The target is a TetR family transcriptional regulator from Bdellovibrio, or possibly one domain of it.

Target sequence: MDTKTKALSLGRHYLQTLGFNGFSFQTVADALGIRKASLHYYFASKEEMGLAILEDYQKAYATWAQNIHGLPADKKMEQMLQMFYKIGKDHNKVCPLGALCSDFNTLSEKIQDRLREFHLQQRKWLIATIKEGMKDKIFRQDLNPPIVADTFLAAIQGGLQVARIRGEAETFKSMVKNLVKELS

The starting binder is a helical miniprotein of 64 residues: RRLSREEQYELIRANARFYYRFFGGEGEPDREELDRFVDELFRDFSDFFDDDDDLDDFLRRLRR

Backbone model:
């Protein structure tokens, strides 16, 4: 695995465990056993590394969404929620979006804009999934898809924070299962 | 209504490299590392559905 790929992998790890402001280029360089100047050959700044990390998550999310596209809407919801449950079980980590949201006002405009794009990508997918479930009669007909999507996004982020504080993810599992149950 | 264990496992395997990367895996895992990761993920996802009885037997049958 090349040095650039290793650096991105470490950056993702530190983002999820320490937050964006909790590590530096020096932190990554030390873990790789290279000089900070060598790391700059791959990324002009920590901000450029952060952008690359976000682009990687956006591409990964898009691929994942495509791979489950054929599932019924309720199964798509379950596929998403089980992933966040896995994050919650790893008590040391949070969702990358949640970590960046906590530091939002300290982030560069480029990172803020990319984070907004990723958020809108997830929101659009959720809205479409809720509408699909309503069209297919899987979900109730009196739902407001944008409100439901925003409720799930908020509940996921809040639930992962609670899971980290409590050191357990069973509350997260119960909460999101109840939210899905209320869609039918 | 729910995906069967076989369907869920196959979906995880079909997305194994995405999940590996998403949950913090490094580089390109070899076949054995990827298989272990898929089994671990399947256990965690089965736990989400409260479907975790006899998972060892199920996984052993898939390995044959």
């Amino acid at each position: 695995m090349d040095t650039k790929t290793k650096a991105l992998s470490l950056g993702r790890h530190y983002l999820q465990t320490l937050g964006f402001n909790g590590f530096s280029f020096q932190t990554v360089a030390d873990a790789l056993g290279i000089r900070k100047a060598s790391l700059h050959y791959y990324f002009a700044s920590k901000e450029e590394m952060g952008l690359a990390i976000l682009e990687d998550y956006q591409k990964a999310y898009a691929t994942w969404a495509q791979n489950i596209h054929g599932l019924p809407a309720d199964k798509k919801m379950e596929q998403m929620l089980q992933m966040f449950y896995k994050i919650g079980k790893d008590h040391n980590k949070v969702c990358p979006l949640g970590a960046l949201c906590s530091d939002f006002n300290t982030l560069s405009e480029k990172i803020q804009d990319r984070l907004r794009e990723f958020h809108l990508q997830q929101r659009k997918w959720l809205i479409a999934t809720i509408k699909e479930g309503m069209k297919d009669k899987i979900f109730r007909q009196d739902l407001n898809p944008p409100i439901v999507a925003d409720t799930f996004l908020a509940a996921i982020q809040g639930g992962l924070q609670v899971a980290r504080i409590r050191g357990e993810a069973e509350t997260f599992k119960s909460m999101v299962k109840n939210l899905v149950k209320e869609l039918s | 209504r729910r995906l069967s264990r076989e369907e869920q496992y196959e979906l995880i395997r079909a997305n194994a490299r995405f999940y590996y990367r998403f949950f913090g895996g490094e580089g390109e895992p070899d076949r054995e590392e990827l298989d272990r990761f898929v089994d671990e993920l399947f256990r965690d996802f089965s736990d989400f559905f409260d479907d975790d009885d006899d998972l060892d037997d199920f996984l052993r049958r898939l390995r044959r």

The site is mostly helical. The binder's first helix lies against target A60, W64, N67 and M83, and its second against target Q82, Y85, K86, K89, K173 and K177. All structures and effects on binding here are computed estimates, not measurements. Each variant adds binder mutations to the incumbent, the best design so far.

What comes of A14->L with F18->L, both in the first helix?

Prediction: The variant outperforms the start in silico and becomes the incumbent. L14 reaches target N67, where alanine had no steady contact. L18 keeps the phenylalanine's packing on target A60 and W64 but trades M83 for T63. Either mutation could be responsible.

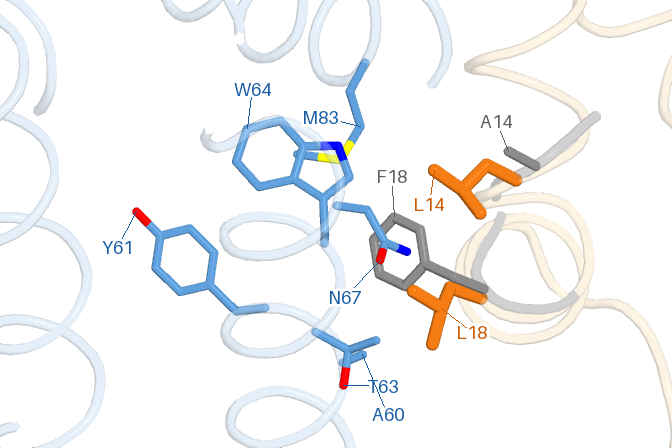
F18->L and A14->L near target A60, W64 and N67, with old side chains gray, new ones orange and target residues blue. Only one of the repeated predictions is pictured each time, with dashes for its possible hydrogen bonds; the text counts only contacts that most of the models share.

How do R2->P, L18->A and D47->E fare together?

Prediction: This variant outperforms the incumbent in silico, and all three mutations carry forward. Position 2 still only grazes target K75. A18 touches just target A60, while binder F22 gains target Y61 and W64, perhaps using the vacated room. In the second helix, E47 retains the salt bridge to target K89 but loses a hydrogen bond to Y85. Credit cannot be divided.

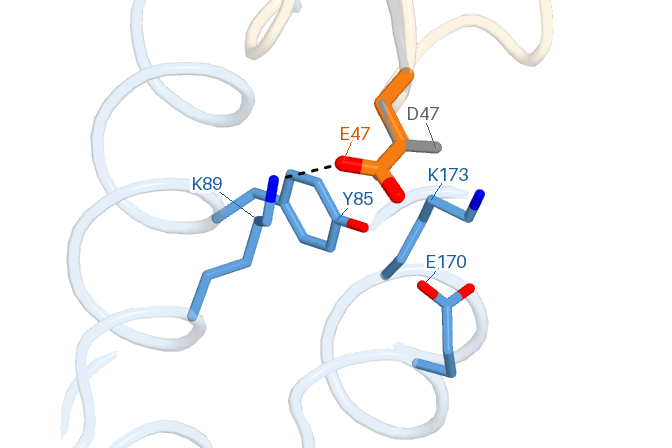
D47->E beside target Y85, K89, E170 and K173.

What happens with E26->I and E47->D?

Prediction: The pair underperforms badly in silico. In the loop after the first helix, I26 adds target T5 and L8 to the S9 contact. The shorter D47 loses the salt bridge to target K89 and hardly reaches Y85 or K173. Lost reach may matter, although aspartate made those contacts in the starting design.

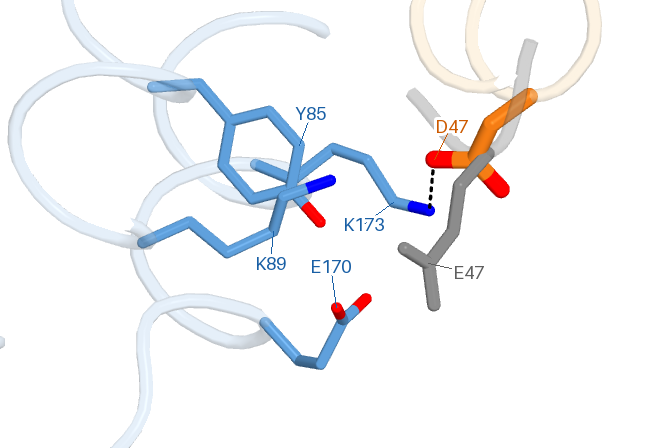
E47->D beside target Y85, K89 and K173.

What is the effect of R21->K with F22->L?

Prediction: In silico, the variant underperforms by a wide margin, with no reliable placement on the target. In the first helix, R21 had paired with target D56, and F22 had rested against A60, Y61, W64 and M83. Leucine may fill that hydrophobic patch poorly, but the lysine could also be to blame.

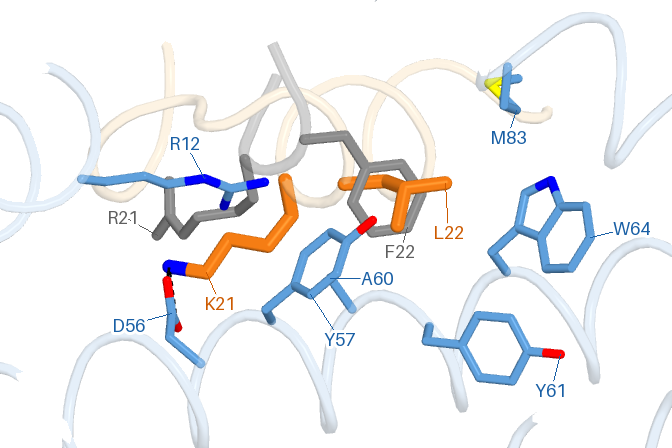
F22->L and R21->K near target D56, Y61, W64 and M83.

How does R1->S, at the binder's N-terminus, compare?

Prediction: It underperforms in silico. Arginine only brushed target K75, whereas serine makes a backbone hydrogen bond to it. The contacts do not explain the decline.

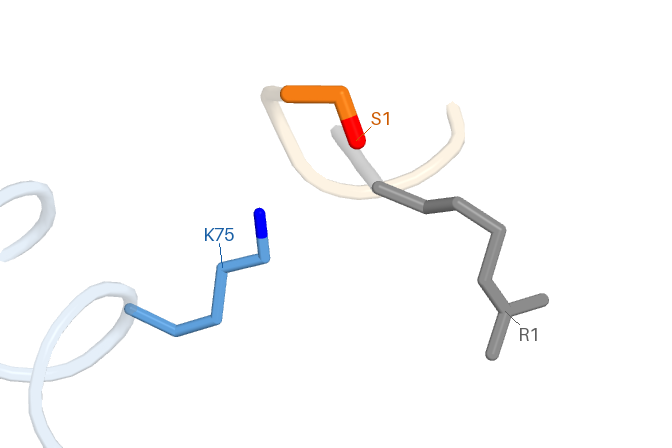
R1->S beside target K75.

What follows from Y19->F with F49->M?

Prediction: The variant heavily underperforms in silico. F19, in the first helix, still lies against target W64 and M83, but without a hydroxyl it loses the hydrogen bond to W64. M49, ending the second helix, keeps target E78 and adds Q82. The missing hydroxyl is a plausible cause, though it is not isolated.

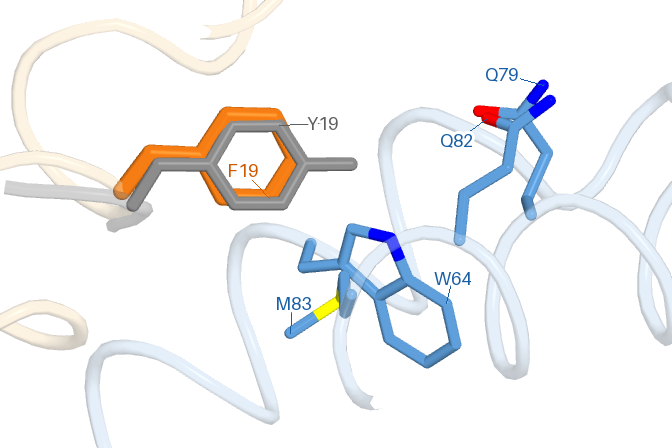
Y19->F among target W64, Q79, Q82 and M83.

Where do F22->I and E28->L leave the design?

Prediction: It underperforms sharply in silico. I22 gains target Y57 but loses Y61 and the backbone hydrogen bond to Q16, and binder A18 and R21 leave target A60. Loop residue 28 gives up only a faint contact with target M1. Isoleucine, branched near the backbone, may sit awkwardly here.

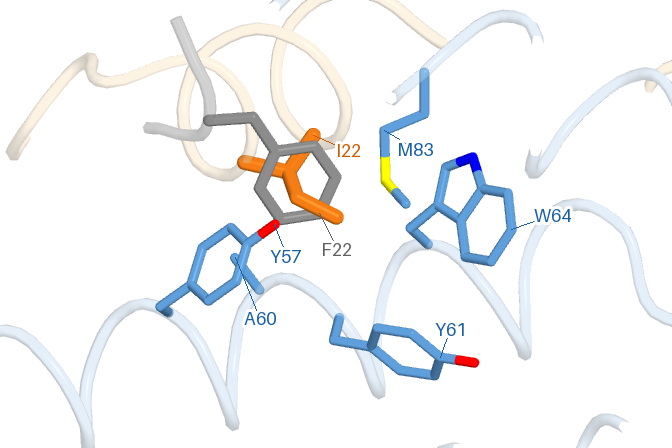
F22->I among target Y57, A60, Y61, W64 and M83.

What does F22->M do?

Prediction: It outperforms the incumbent in silico and takes its place. Methionine keeps target A60, Y61, W64 and M83 and adds packing on Y57, to which its backbone hydrogen bond shifts from Q16. A long, flexible, unbranched side chain probably follows this surface better than a rigid ring.

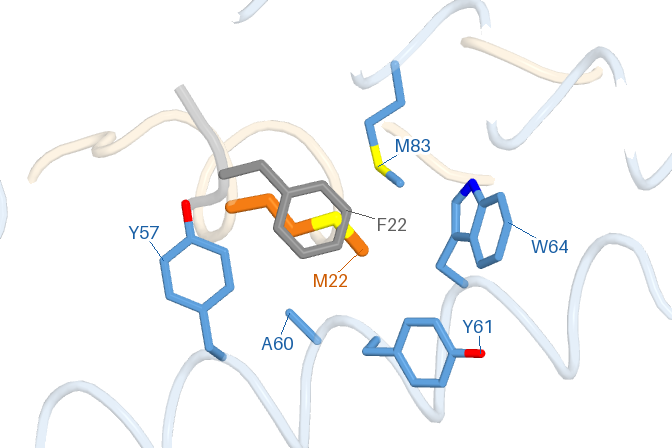
F22->M among target Y57, A60, Y61, W64 and M83.

How does E26->I fare alone?

Prediction: It performs about level with the incumbent in silico and is not kept. The loop residue exchanges target M1 for K6 and L10 while retaining S9. Binder A18 loses target W64 and binder F45 loses target K86, so gains and losses may cancel.

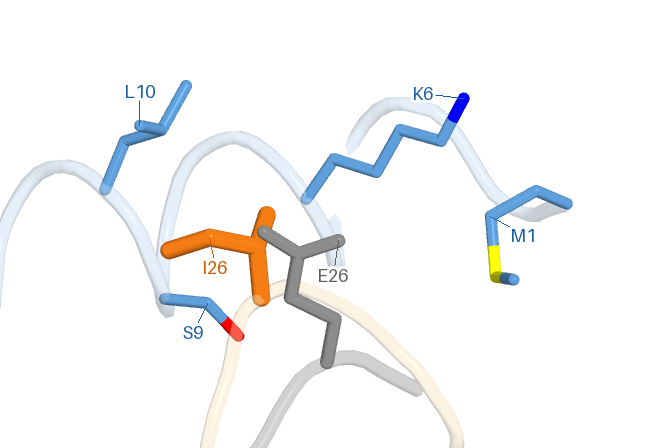
E26->I near target M1, K6, S9 and L10.

What results from N15->Q in the first helix?

Prediction: The variant underperforms severely in silico and has no dependable binding pose. N15 had nestled against target W64 and N67, hydrogen bonding to the latter. Glutamine offers the same amide one carbon farther out, suggesting that length is critical.

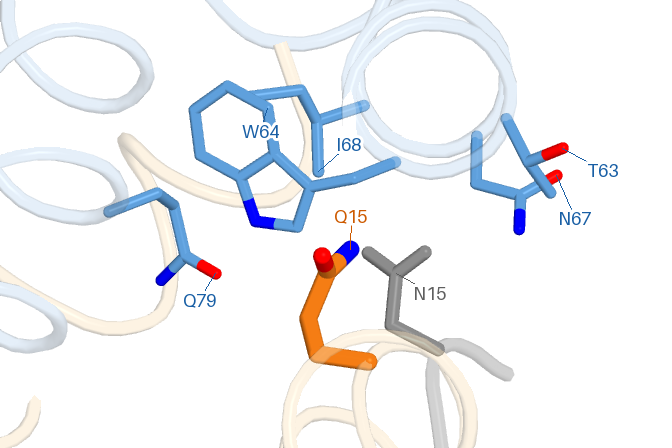
N15->Q, laid onto the earlier design's pose, near target W64, N67 and I68.

What about R1->A with N15->W?

Prediction: This pair greatly underperforms in silico, again without a trustworthy pose. R1 had scarcely met target K75, whereas tryptophan replaces the small amide that bonded to target N67. Given the glutamine result, crowding at position 15 is the likelier cause.

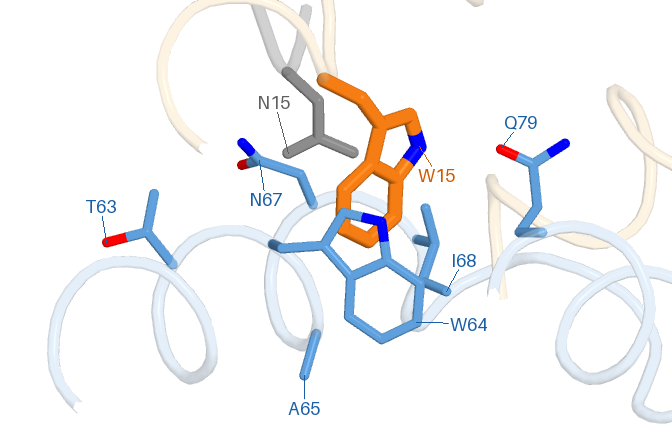
N15->W, laid onto the earlier design's pose, near target W64, N67 and Q79.

How do F23->V and E40->K compare with the incumbent?

Prediction: Together they underperform in silico. At the end of the first helix, V23 keeps target K86 and I87 but no longer reaches M83. In the second helix, K40 turns a salt bridge with target K86 into a meeting of positive charges. Both changes could cost predicted affinity.

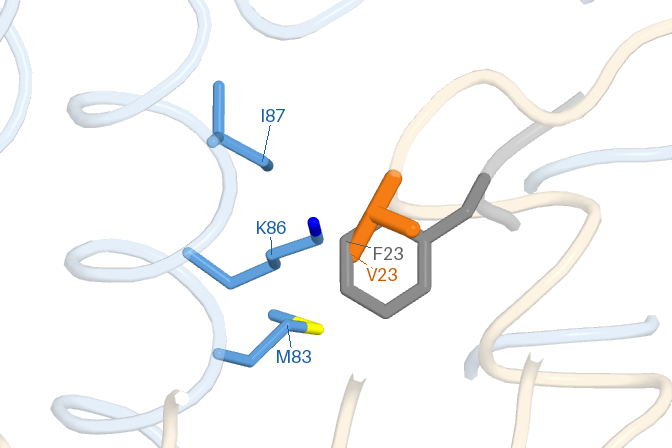
F23->V beside target M83, K86 and I87.

What happens when R21->I accompanies E26->I?

Prediction: The variant outperforms in silico and becomes the incumbent. I21 gives up arginine's salt bridge to target D56 and instead packs against R12, D56, Y57 and A60. I26 moves from target M1 and S9 to L10 and H13. Since E26->I alone made little difference, I21 probably drives the gain, alone or with I26. It offers a nonpolar surface and removes a positive charge near target R12.

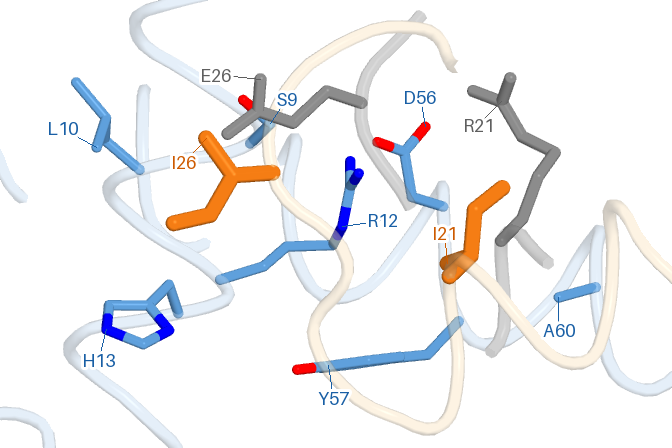
R21->I and E26->I near target L10, R12, H13, D56, Y57 and A60.

What comes of S46->M in the second helix and L62->V in the third?

Prediction: Performance in silico is essentially unchanged, and the incumbent stays. Neither position touches the target steadily before or after, which may explain the tolerance.

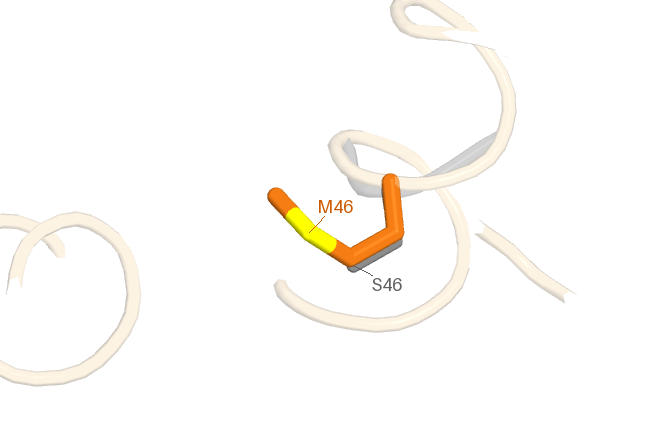
S46->M, with no target residue close enough to be drawn.

What is the effect of R1->S with L41->V?

Prediction: The variant roughly matches the incumbent in silico and is set aside. S1 again forms a backbone hydrogen bond to target K75, and V41, in the second helix, packs on target K86 as leucine did. The earlier penalty with serine is not apparent in this combination.

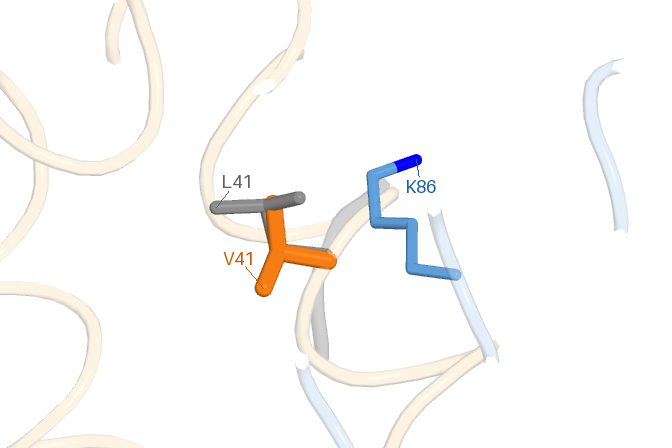
L41->V beside target K86.

How do F23->A and D50->E fare?

Prediction: They underperform in silico. A23 retains the backbone hydrogen bond to target K93 but loses the ring's packing on M83, K86 and I87. E50, just past the second helix, preserves the salt bridges to target K173 and K177. The lost ring is the likelier cause, in line with the valine variant.

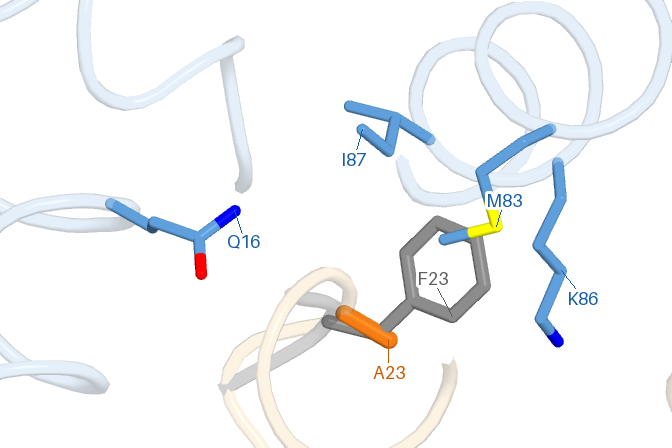
F23->A near target Q16, M83, K86 and I87.

The best design carries R2->P, A14->L, F18->A, R21->I, F22->M, E26->I and D47->E. It far outperforms the start in silico, and its interface is modelled with confidence.

Final sequence: RPLSREEQYELIRLNARAYYIMFGGIGEPDREELDRFVDELFRDFSEFFDDDDDLDDFLRRLRR

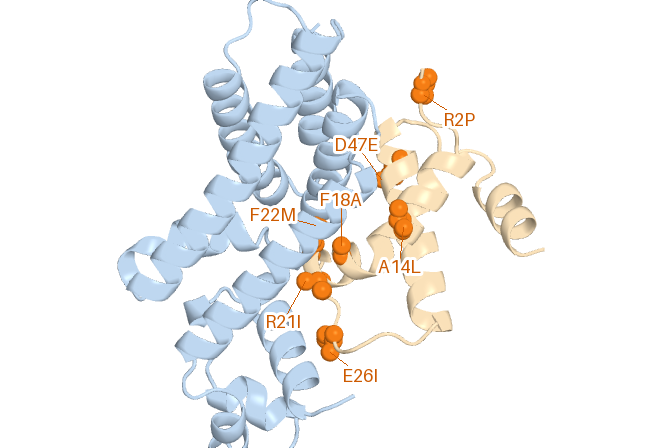
The final complex, with the target pale blue, the binder pale orange and side chains that differ from the start as orange spheres.

The predictions favor a first helix that fits closely around target A60, W64 and M83. The clearest preferences are a short amide at binder position 15, bonding to target N67, and flexible methionine at 22. Evidence from combined mutations also supports leucine at 14, small alanine at 18, tyrosine at 19 for its hydrogen bond to target W64, nonpolar isoleucine at 21 and a phenylalanine ring at 23.

On the second helix and just beyond, the favored design sets acidic E40, D44, E47 and D50 against target lysines K86, K89, K173 and K177. Binder F45 and F48 pack around target Q82, though neither was varied. The predictions argue against larger residues at 15 and, less certainly, against leucine or isoleucine at 22, small side chains at 23, a lost hydroxyl at 19, a shorter acid at 47 and positive charge facing target K86.